# Substitutions in an antibody Fv against a bacterial DUF1330 protein

The target was a bacterial DUF1330 domain-containing protein: MAAYCFFDVREVTDPVKLDQYKNGVLATVQQHGGRYLLLGGQCDRVEGTWQPVTPVLIQFPSLEQAYKWYNSEAYKPLKALRLAATSGDAVFMESVPSDFVRDG

The starting Fv, numbered sequentially along each chain, was: VH: QVQLVQSGAEVKKPGASVKVSCKGSGYTSTNSYVHWVRQAPGQRLEWIGEINFEDGVTYYNQKFKGRVTLTVDISASTAYMELSSLRSEDTAVYYCARQSFDEEEDEFSVVWGQGTLVTVSS VL: DVVMTQSPLSLPVTPGEPASISCRSSQSSSWGLPITLLNWYLQKPGQSPQLLIYGVSYRYSGVPDRFSGSGSGTDFTLKISRVEAEDVGVYYCMQGGVISATFGQGTKVEIK

A model of the two together, with the target as the first chain:
Amino acid sequence: MAAYCFFDVREVTDPVKLDQYKNGVLATVQQHGGRYLLLGGQCDRVEGTWQPVTPVLIQFPSLEQAYKWYNSEAYKPLKALRLAATSGDAVFMESVPSDFVRDG
Amino acid sequence: QVQLVQSGAEVKKPGASVKVSCKGSGYTSTNSYVHWVRQAPGQRLEWIGEINFEDGVTYYNQKFKGRVTLTVDISASTAYMELSSLRSEDTAVYYCARQSFDEEEDEFSVVWGQGTLVTVSS
Amino acid sequence: DVVMTQSPLSLPVTPGEPASISCRSSQSSSWGLPITLLNWYLQKPGQSPQLLIYGVSYRYSGVPDRFSGSGSGTDFTLKISRVEAEDVGVYYCMQGGVISATFGQGTKVEIK
């Protein structure tokens, strides 16, 4: 079952630290099989009050792999940079099971 | 040791289809992606698409969307690429590459198949 | 559509000398790049491609430290600090987008 890690970066408070984060994060994501599905871009609120500002969506092969990345020694210092440089939220979500019958 | 062995060279007529296999040996996990890349004679590498070996989710280069289908057979440790409505421009060497993630390592491994020549000629 | 442009396309080298290959992307992400899945590959004569650098600057396992990658925004560079005879072949940059990947034209490195 794939995992989807959603980040909404609402505010950048330290652009220098964010640049340091950006320069290092790609390798850690690739190391764990992640891929970016959303990397900023237009967010249209169709209904409700929630308005993401800067959405980032990363797909990992599994929820276990996503947490291995998030807790990895390679990512820990980058997570600290991101948390020091930005405000926002992150949610990890899981896809349907691999044996799920989608058309039946 | 993990290995990828691709099916043999094929000669096809325009309009036909080809299905290239990519068989893994030595793999103990389905936690991997299989990428497909081709190279026409004298041309650059061209990405065709990829498939998540565990859940079968695919992404395709839009150039090939509608003509390419990627599949996996988990029990046979084999990935397949089928390309339909072949044209002479599809003459190329087709490669698979399997990117695998071990639970105990922080780094992935990548193994490439040997390549499969597909020749499209009348 | 992302276009990756490499320079030079042909690079004759003398063993022992440094070499540098440039790669430029036609697009930047809307979120203040350099979040780009930028890889470098080498295809030696008669062989399958092999991964050298991923994530702009990280050496893949087993790749000698004479290879280094750098770059930001739309401009990326592969450097070989001291070229060896075994380094001949065609070097490709590749930008992995959200759901696609695009290779550059390739840079043929050969002994002069």
């Amino acid at each position: 079952m794939a995992a989807y890690c959603f980040f909404d970066v609402r505010e950048v408070t330290d652009p220098v630290k964010l640049d340091q984060y950006k320069n290092g994060v790609l390798a850690t994501v690739q190391q764990h099989g992640g891929r970016y599905l959303l990397l900023g871009g237009q967010c249209d609120r169709v209904e409700g009050t929630w308005q993401p500002v800067t959405p980032v969506l990363i797909q990992f092969p599994s929820l276990e792999q996503a947490y291995k990345w998030y807790n990895s020694e390679a990512y820990k210092p980058l997570k600290a940079l991101r948390l020091a440089a930005t405000s926002g939220d992150a949610v990890f979500m899981e896809s349907v099971p691999s044996d799920f019958v989608r058309d039946g | 040791q993990v290995q990828l062995v691709q099916s043999g060279a094929e000669v096809k007529k325009p309009g036909a289809s080809v299905k290239v296999s990519c068989k893994g040996s030595g793999y103990t996990s389905t936690n991997s992606y299989v990428h497909w890349v081709r190279q026409a004679p004298g041309q650059r590498l061209e990405w065709i698409g990829e498939i998540n070996f565990e859940d079968g989710v695919t992404y395709y280069n839009q150039k090939f969307k509608g003509r390419v289908t990627l599949t996996v057979d988990i029990s046979a440790s084999t990935a397949y690429m089928e390309l339909s409505s072949l044209r002479s421009e599809d003459t190329a060497v087709y490669y698979c590459a399997r990117q695998s993630f071990d639970e105990e390592e922080d780094e992935f491994s990548v193994v490439w198949g040997q390549g499969t020549l597909v020749t499209v000629s009348s | 559509d992302v276009v990756m442009t490499q320079s030079p396309l042909s690079l004759p080298v003398t063993p022992g000398e440094p070499a540098s290959i440039s790669c430029r992307s036609s697009q930047s992400s809307s979120w203040g790049l350099p979040i780009t899945l930028l890889n470098w590959y080498l295809q030696k004569p008669g062989q399958s491609p092999q991964l050298l650098i991923y994530g702009v600057s990280y050496r893949y396992s087993g790749v000698p430290d004479r290879f280094s990658g750098s770059g930001s925004g739309t401009d990326f560079t592969l450097k070989i600090s001291r070229v060896e005879a075994e380094d001949v072949g065609v070097y490709y940059c590749m930008q992995g987008g959200v759901i696609s990947a695009t290779f550059g034209q390739g840079t043929k490195v050969e002994i002069k």

All structures and outcomes described here were predicted by computation, and none was measured.

## 1. VH Phe101Asn/Glu103Trp

Both substitutions lay in CDR-H3. VH Phe101 had rested against target Gln31, His32, Gly33 and Pro61, while VH Glu103 had sat near the like-charged target Glu64 and made a backbone hydrogen bond to target Lys68.

Predicted affinity was far lower, so the starting design remained the baseline. The mutant could not be placed reliably on the target. Loss of the aromatic packing was a plausible cause, but its effect could not be separated from that of the added tryptophan.

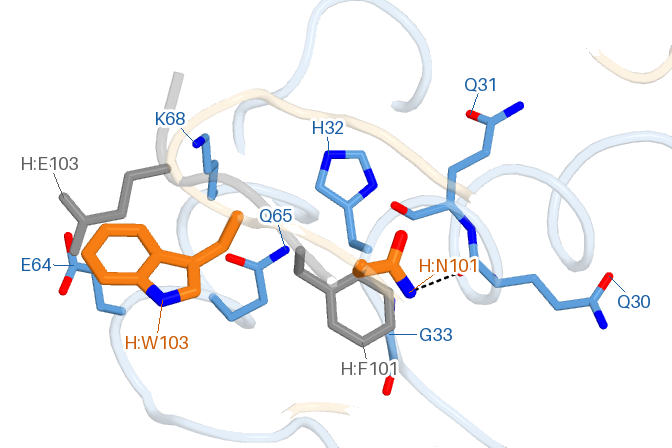
VH Phe101Asn/Glu103Trp, with old side chains in gray, new ones in orange, and target Gln30, Gln31, His32, Gly33, Glu64, Gln65 and Lys68 in blue. Dashes in these pictures mark polar contacts in a single prediction; the discussion ignores those that don't recur across predictions.

## 2. VL Pro34Asp

VL Pro34, in CDR-L1, had packed against target Lys22. Aspartate here was predicted to improve binding, and the mutant became the baseline.

The aspartate only grazed that lysine, but the Fv shifted on the target. VH Asp55 replaced VH Glu50 as the salt-bridge partner of target Arg35, and VH Asn52 settled against the same arginine. VH Asn31 took over from VH Tyr33 in hydrogen bonding to the backbone of target Gly33. The gain may have come from this rearrangement more than from any local contact.

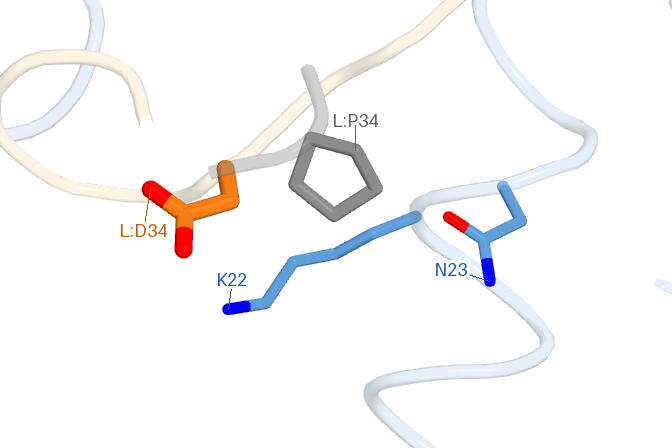
VL Pro34Asp beside target Lys22 and Asn23.

## 3. VL Tyr54Ser

The framework residue VL Tyr54 had lain against target Ala27 and Gln31, hydrogen bonding to the latter. The serine mutant was expected to be a weaker binder and was dropped.

Serine scarcely reached either residue, and VH Asn52 lost its contact with target Arg35, although VL Val56 now met target Asn23. A hydroxyl on so short a side chain probably could not replace the reach and surface of tyrosine.

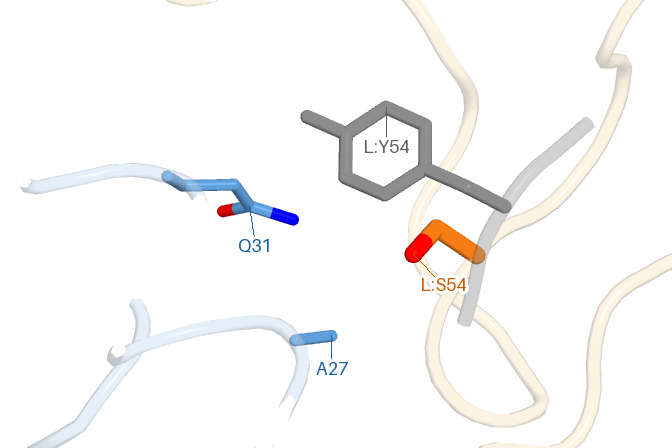
VL Tyr54Ser with target Ala27 and Gln31.

## 4. VL Asp34Ser/Gly55Asp

VL Asp34 had been in marginal contact with target Lys22, as had VL Gly55, in CDR-L2, with target Ala27. Together the substitutions were predicted to impair binding severely, and the baseline was unchanged.

No dependable pose emerged. There may have been no room for a charged side chain where glycine had been, but removing the charge at VL position 34 could also have contributed.

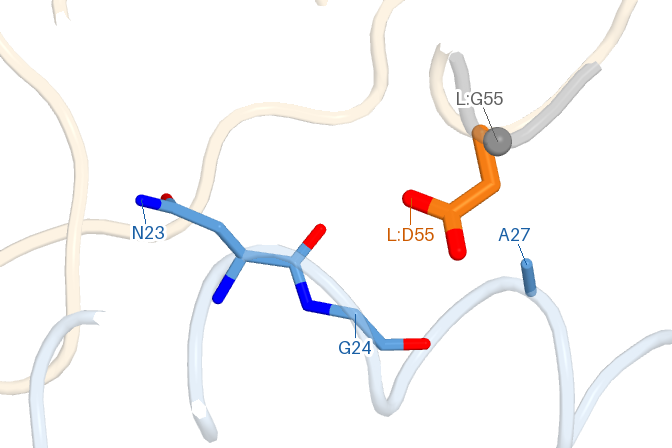
VL Gly55Asp near target Asn23, Gly24 and Ala27, with the mutant overlaid on the baseline pose.

## 5. VH Asp55Lys

In CDR-H2, VH Asp55 had formed a salt bridge with target Arg35. With the charge reversed, predicted affinity was much lower, and aspartate was retained.

The lysine merely brushed target Gln59. VH Glu50 regained its bridge to the arginine, but VH Asn52, Phe101 and Glu103 lost contacts with target Arg35, Pro61 and Ser62, respectively. A positive charge facing the arginine probably both broke the pairing and unsettled neighboring loops.

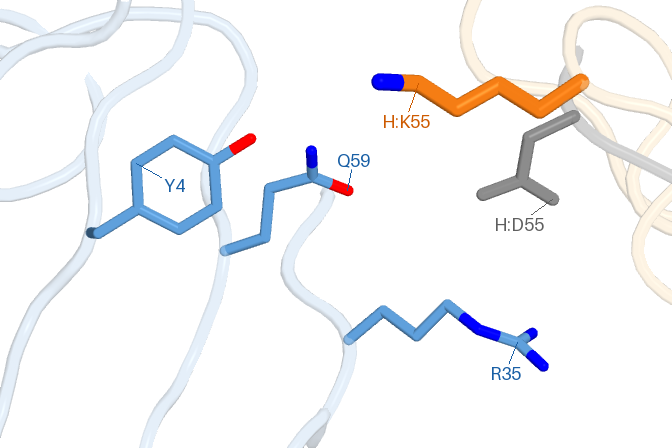
VH Asp55Lys among target Tyr4, Arg35 and Gln59.

## 6. VL Thr36Val

VL Thr36, in CDR-L1, had shared a backbone-to-backbone hydrogen bond with target Lys22 and had also hydrogen bonded to target Asn23. Valine was expected to give a far weaker binder and was not kept.

Both bonds disappeared, leaving a faint contact with target Leu26. Hydrogen bonds from VH Asn31 to target Gly33 and from VH Glu103 to target Ser62 went as well. Valine resembles threonine in shape but has a methyl in place of the hydroxyl, which suggested that the hydroxyl helped hold this loop against the target helix.

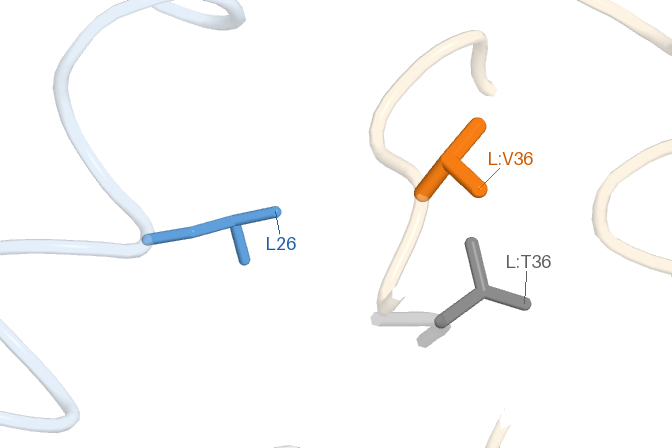
VL Thr36Val and target Leu26, with the baseline overlaid on the mutant pose.

## 7. VH Phe108Gln/VL Leu37Val

VH Phe108, in CDR-H3, had lightly touched target Gln30 and Gln31, and VL Leu37, in CDR-L1, had packed against target Leu26 and Ala27. The pair was discarded because its predicted affinity was far lower.

The glutamine lay against target Gln31, but the shorter valine hardly reached target Leu26 and Gln30. The Fv moved, trading the VH contacts gained in mutant 2 for those of the starting design. Poorer hydrophobic packing on the helix may have allowed this shift, though neither substitution was tested alone.

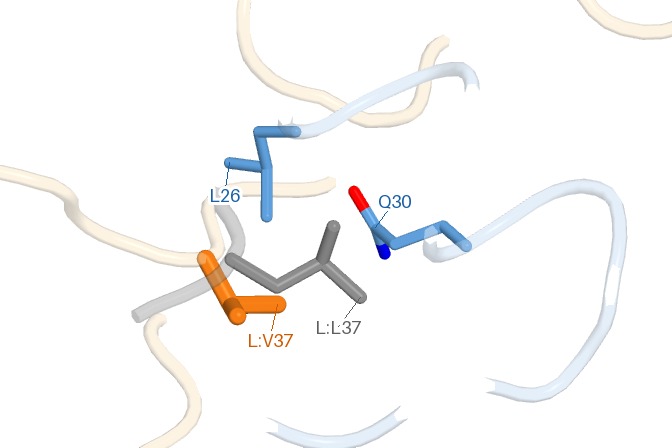
VL Leu37Val by target Leu26 and Gln30, with the baseline overlaid on the mutant pose.

## 8. VL Gly32Pro

VL Gly32, in CDR-L1, had only skimmed target Leu39 and Gly40. Predicted affinity was higher with proline, which joined VL Asp34 in the baseline.

The ring packed against target Leu39, Gly40 and Thr54, and VL Asp34 now formed a salt bridge with target Lys22. Target Asn23 exchanged its hydrogen bond with VL Thr36 for one with the backbone of VL Gly73. Proline likely supplied nonpolar surface while restricting a flexible loop to a useful shape.

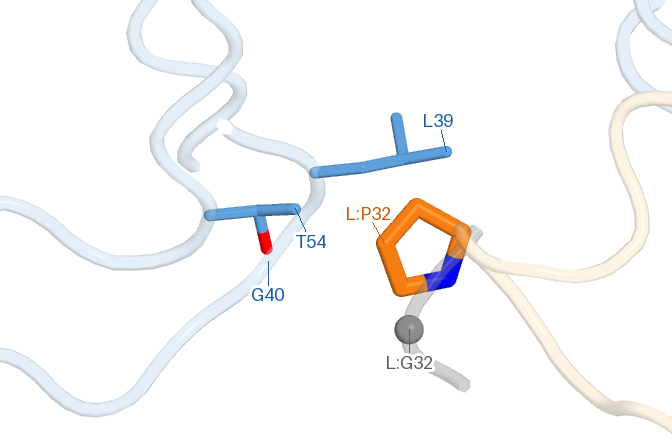
VL Gly32Pro with target Leu39, Gly40 and Thr54.

## 9. VH Phe101Leu

In this baseline, VH Phe101 had contacted target His32, Gly33, Pro61 and Gln65. Leucine was predicted to impair binding greatly, so phenylalanine stayed.

Of those partners, leucine kept only His32 and Gln65. Nearby, VH Asn31, Glu103 and Asp106 lost contacts with target Gly33, Pro61 and Gln65, respectively. Hydrophobicity alone seemed insufficient at a site that a broad, flat ring could span.

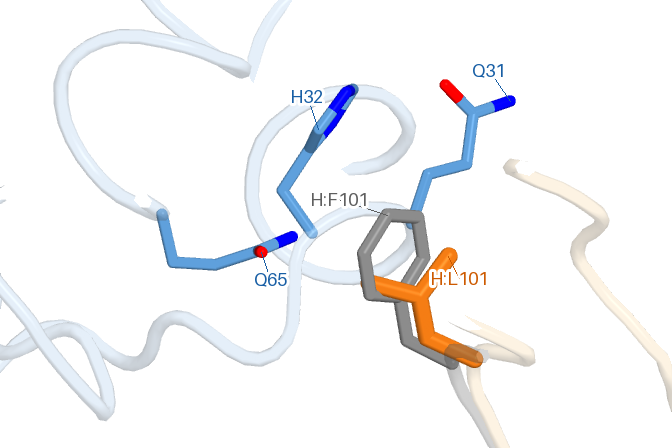
VH Phe101Leu near target Gln31, His32 and Gln65, with the baseline overlaid on the mutant pose.

## 10. VH Asn52Tyr/VL Gly97Thr

VH Asn52, in CDR-H2, had rested on target Arg35, while VL Gly97, in CDR-L3, had just reached target Leu26. This mutant was expected to be a stronger binder, and both substitutions were carried forward.

Each new residue kept much the same contact as its predecessor, and VL Thr36 recovered its hydrogen bond to target Asn23. An aromatic ring against arginine can provide a cation–π interaction, a plausible source of the gain, but the threonine may have helped indirectly.

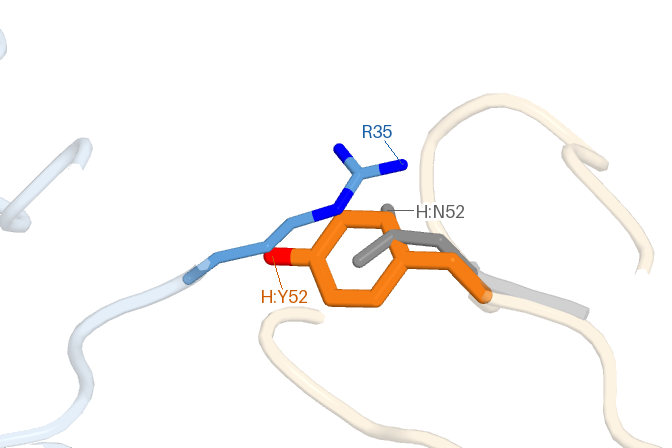
VH Asn52Tyr next to target Arg35.

## 11. VL Trp31Asp

VL Trp31, in CDR-L1, had packed against target Val9, Leu18, Lys22 and Thr54. Predicted affinity was about the same with aspartate, and the baseline kept tryptophan.

The new residue made a backbone hydrogen bond to target Lys22. VL Pro32 lost its packing, but VL Ile35 gained contact with target Leu39, as did VL Tyr58 with target Ala74. These gains may have offset the losses, so extensive contact did not make the tryptophan indispensable.

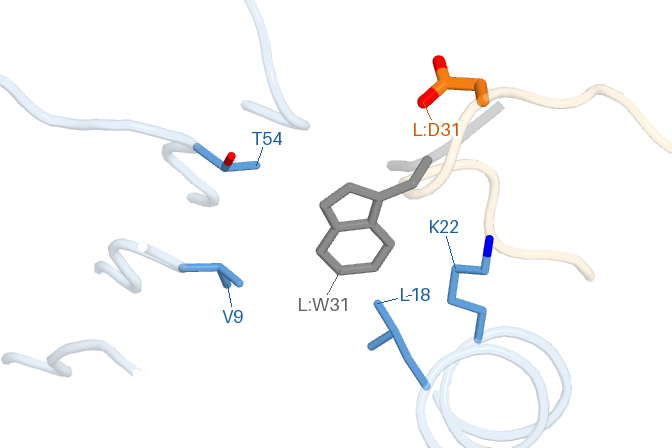
VL Trp31Asp among target Val9, Leu18, Lys22 and Thr54.

## 12. VH Asp55Trp

VH Asp55 had remained paired with target Arg35. Tryptophan was predicted to impair binding and was rejected.

The indole made only glancing contact with the arginine, and the salt bridge was gone. The penalty was smaller than for lysine, albeit on a different baseline, consistent with removal of an attraction costing less than reversal of the charge.

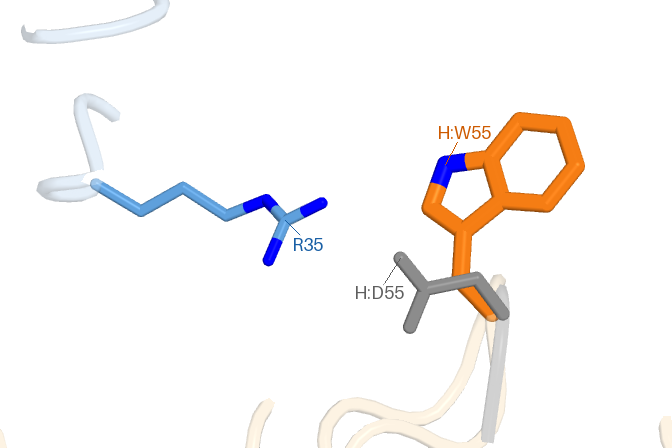
VH Asp55Trp beside target Arg35.

## 13. VH Asn31Leu/Phe101Ser

VH Asn31, in CDR-H1, had hydrogen bonded to the backbone of target Gly33, and VH Phe101 had covered target Gln31, His32, Gly33, Pro61 and Gln65. The mutant was expected to be a much weaker binder, and the baseline stood.

Leucine lay against target Pro61, and serine bonded to the backbone of target Gln31. Surrounding contacts were reshuffled, with VH Asp106 losing its bond to target Gln65. The result fitted the other replacements of VH Phe101, although loss of the asparagine's hydrogen bond may have added to the cost.

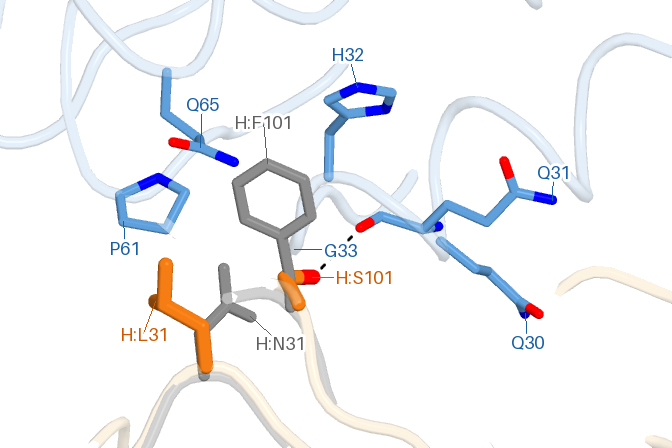
VH Asn31Leu/Phe101Ser with target Gln30, Gln31, His32, Gly33, Pro61 and Gln65, the baseline overlaid on the mutant pose.

## 14. VH Tyr52Phe

VH Tyr52 had packed against target Arg35. Removing its hydroxyl left predicted affinity essentially unchanged, and tyrosine was retained.

Phenylalanine rested on the same arginine, suggesting that the ring was sufficient for this contact.

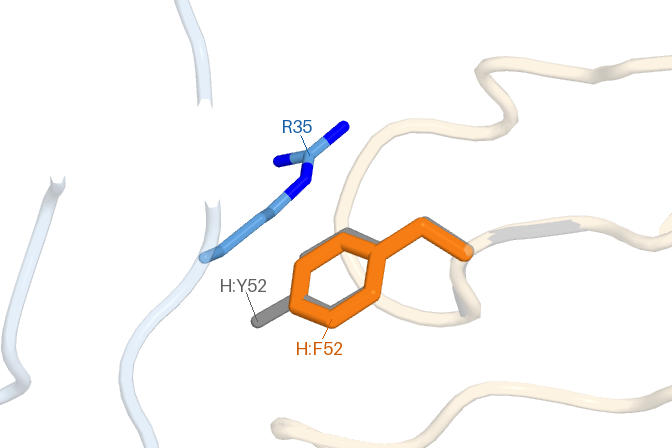
VH Tyr52Phe with target Arg35.

## 15. VH Tyr52Arg

Here arginine replaced the ring of VH Tyr52 that had lain on target Arg35. Predicted affinity was lower, and the substitution was not adopted.

The new side chain still packed there, but it brought two positive charges together. VH Glu54 gained a salt bridge to target Arg35 and VL Ile35 met target Leu39, while VL Gly73 lost its bond to target Asn23. Repulsion and loss of the ring probably outweighed the added contacts.

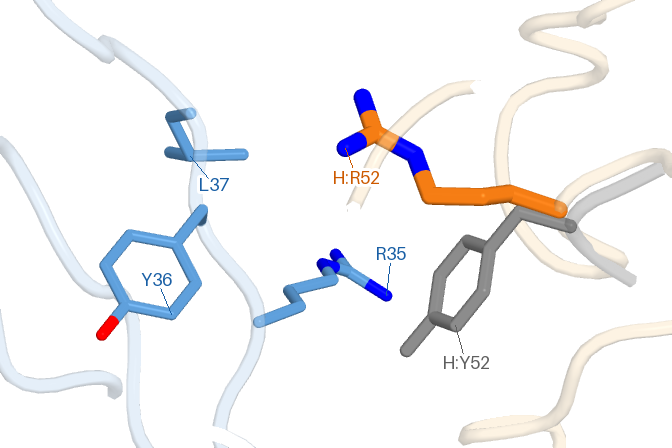
VH Tyr52Arg near target Arg35, Tyr36 and Leu37.

## The best design and what the predictions favored

Mutant 10 ranked best overall, carrying VH Asn52Tyr and VL Gly32Pro/Pro34Asp/Gly97Thr. Its predicted affinity was far higher than that of the starting design, and its interface was modelled with confidence.

Its sequence was: VH: QVQLVQSGAEVKKPGASVKVSCKGSGYTSTNSYVHWVRQAPGQRLEWIGEIYFEDGVTYYNQKFKGRVTLTVDISASTAYMELSSLRSEDTAVYYCARQSFDEEEDEFSVVWGQGTLVTVSS VL: DVVMTQSPLSLPVTPGEPASISCRSSQSSSWPLDITLLNWYLQKPGQSPQLLIYGVSYRYSGVPDRFSGSGSGTDFTLKISRVEAEDVGVYYCMQGTVISATFGQGTKVEIK

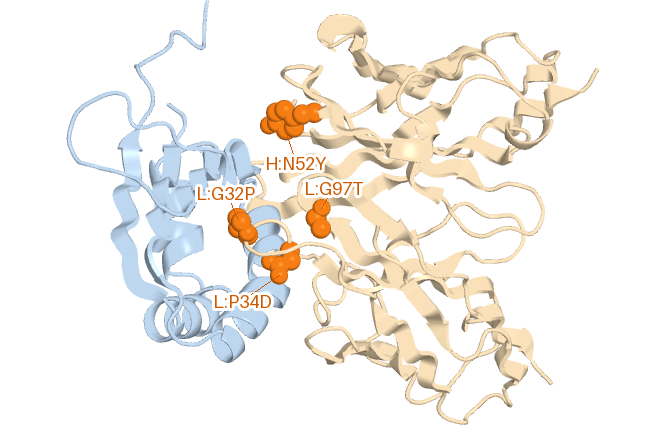
The final complex, with the target in pale blue, the Fv in pale orange and side chains that differ from the start as orange spheres.

On VH, the predictions favored phenylalanine at position 101, spanning the target surface around His32, Gly33 and Pro61. Target Arg35 was best served by an acidic residue at VH position 55 and an aromatic ring, either tyrosine or phenylalanine, at VH position 52.

On VL, they favored proline at position 32 against target Leu39, Gly40 and Thr54, aspartate at 34 near target Lys22, a hydrogen-bonding threonine at 36, and tyrosine at 54 reaching target Ala27 and Gln31. VL position 31 accepted either tryptophan or aspartate. Support for VL Leu37, Gly55 and Thr97, and for VH Asn31, Glu103 and Phe108, was less certain because it came only from paired substitutions.

The predictions argued against placing positive charge beside target Arg35, shrinking VH Phe101 or VL Tyr54, and removing the polar groups of VH Asp55 or VL Thr36.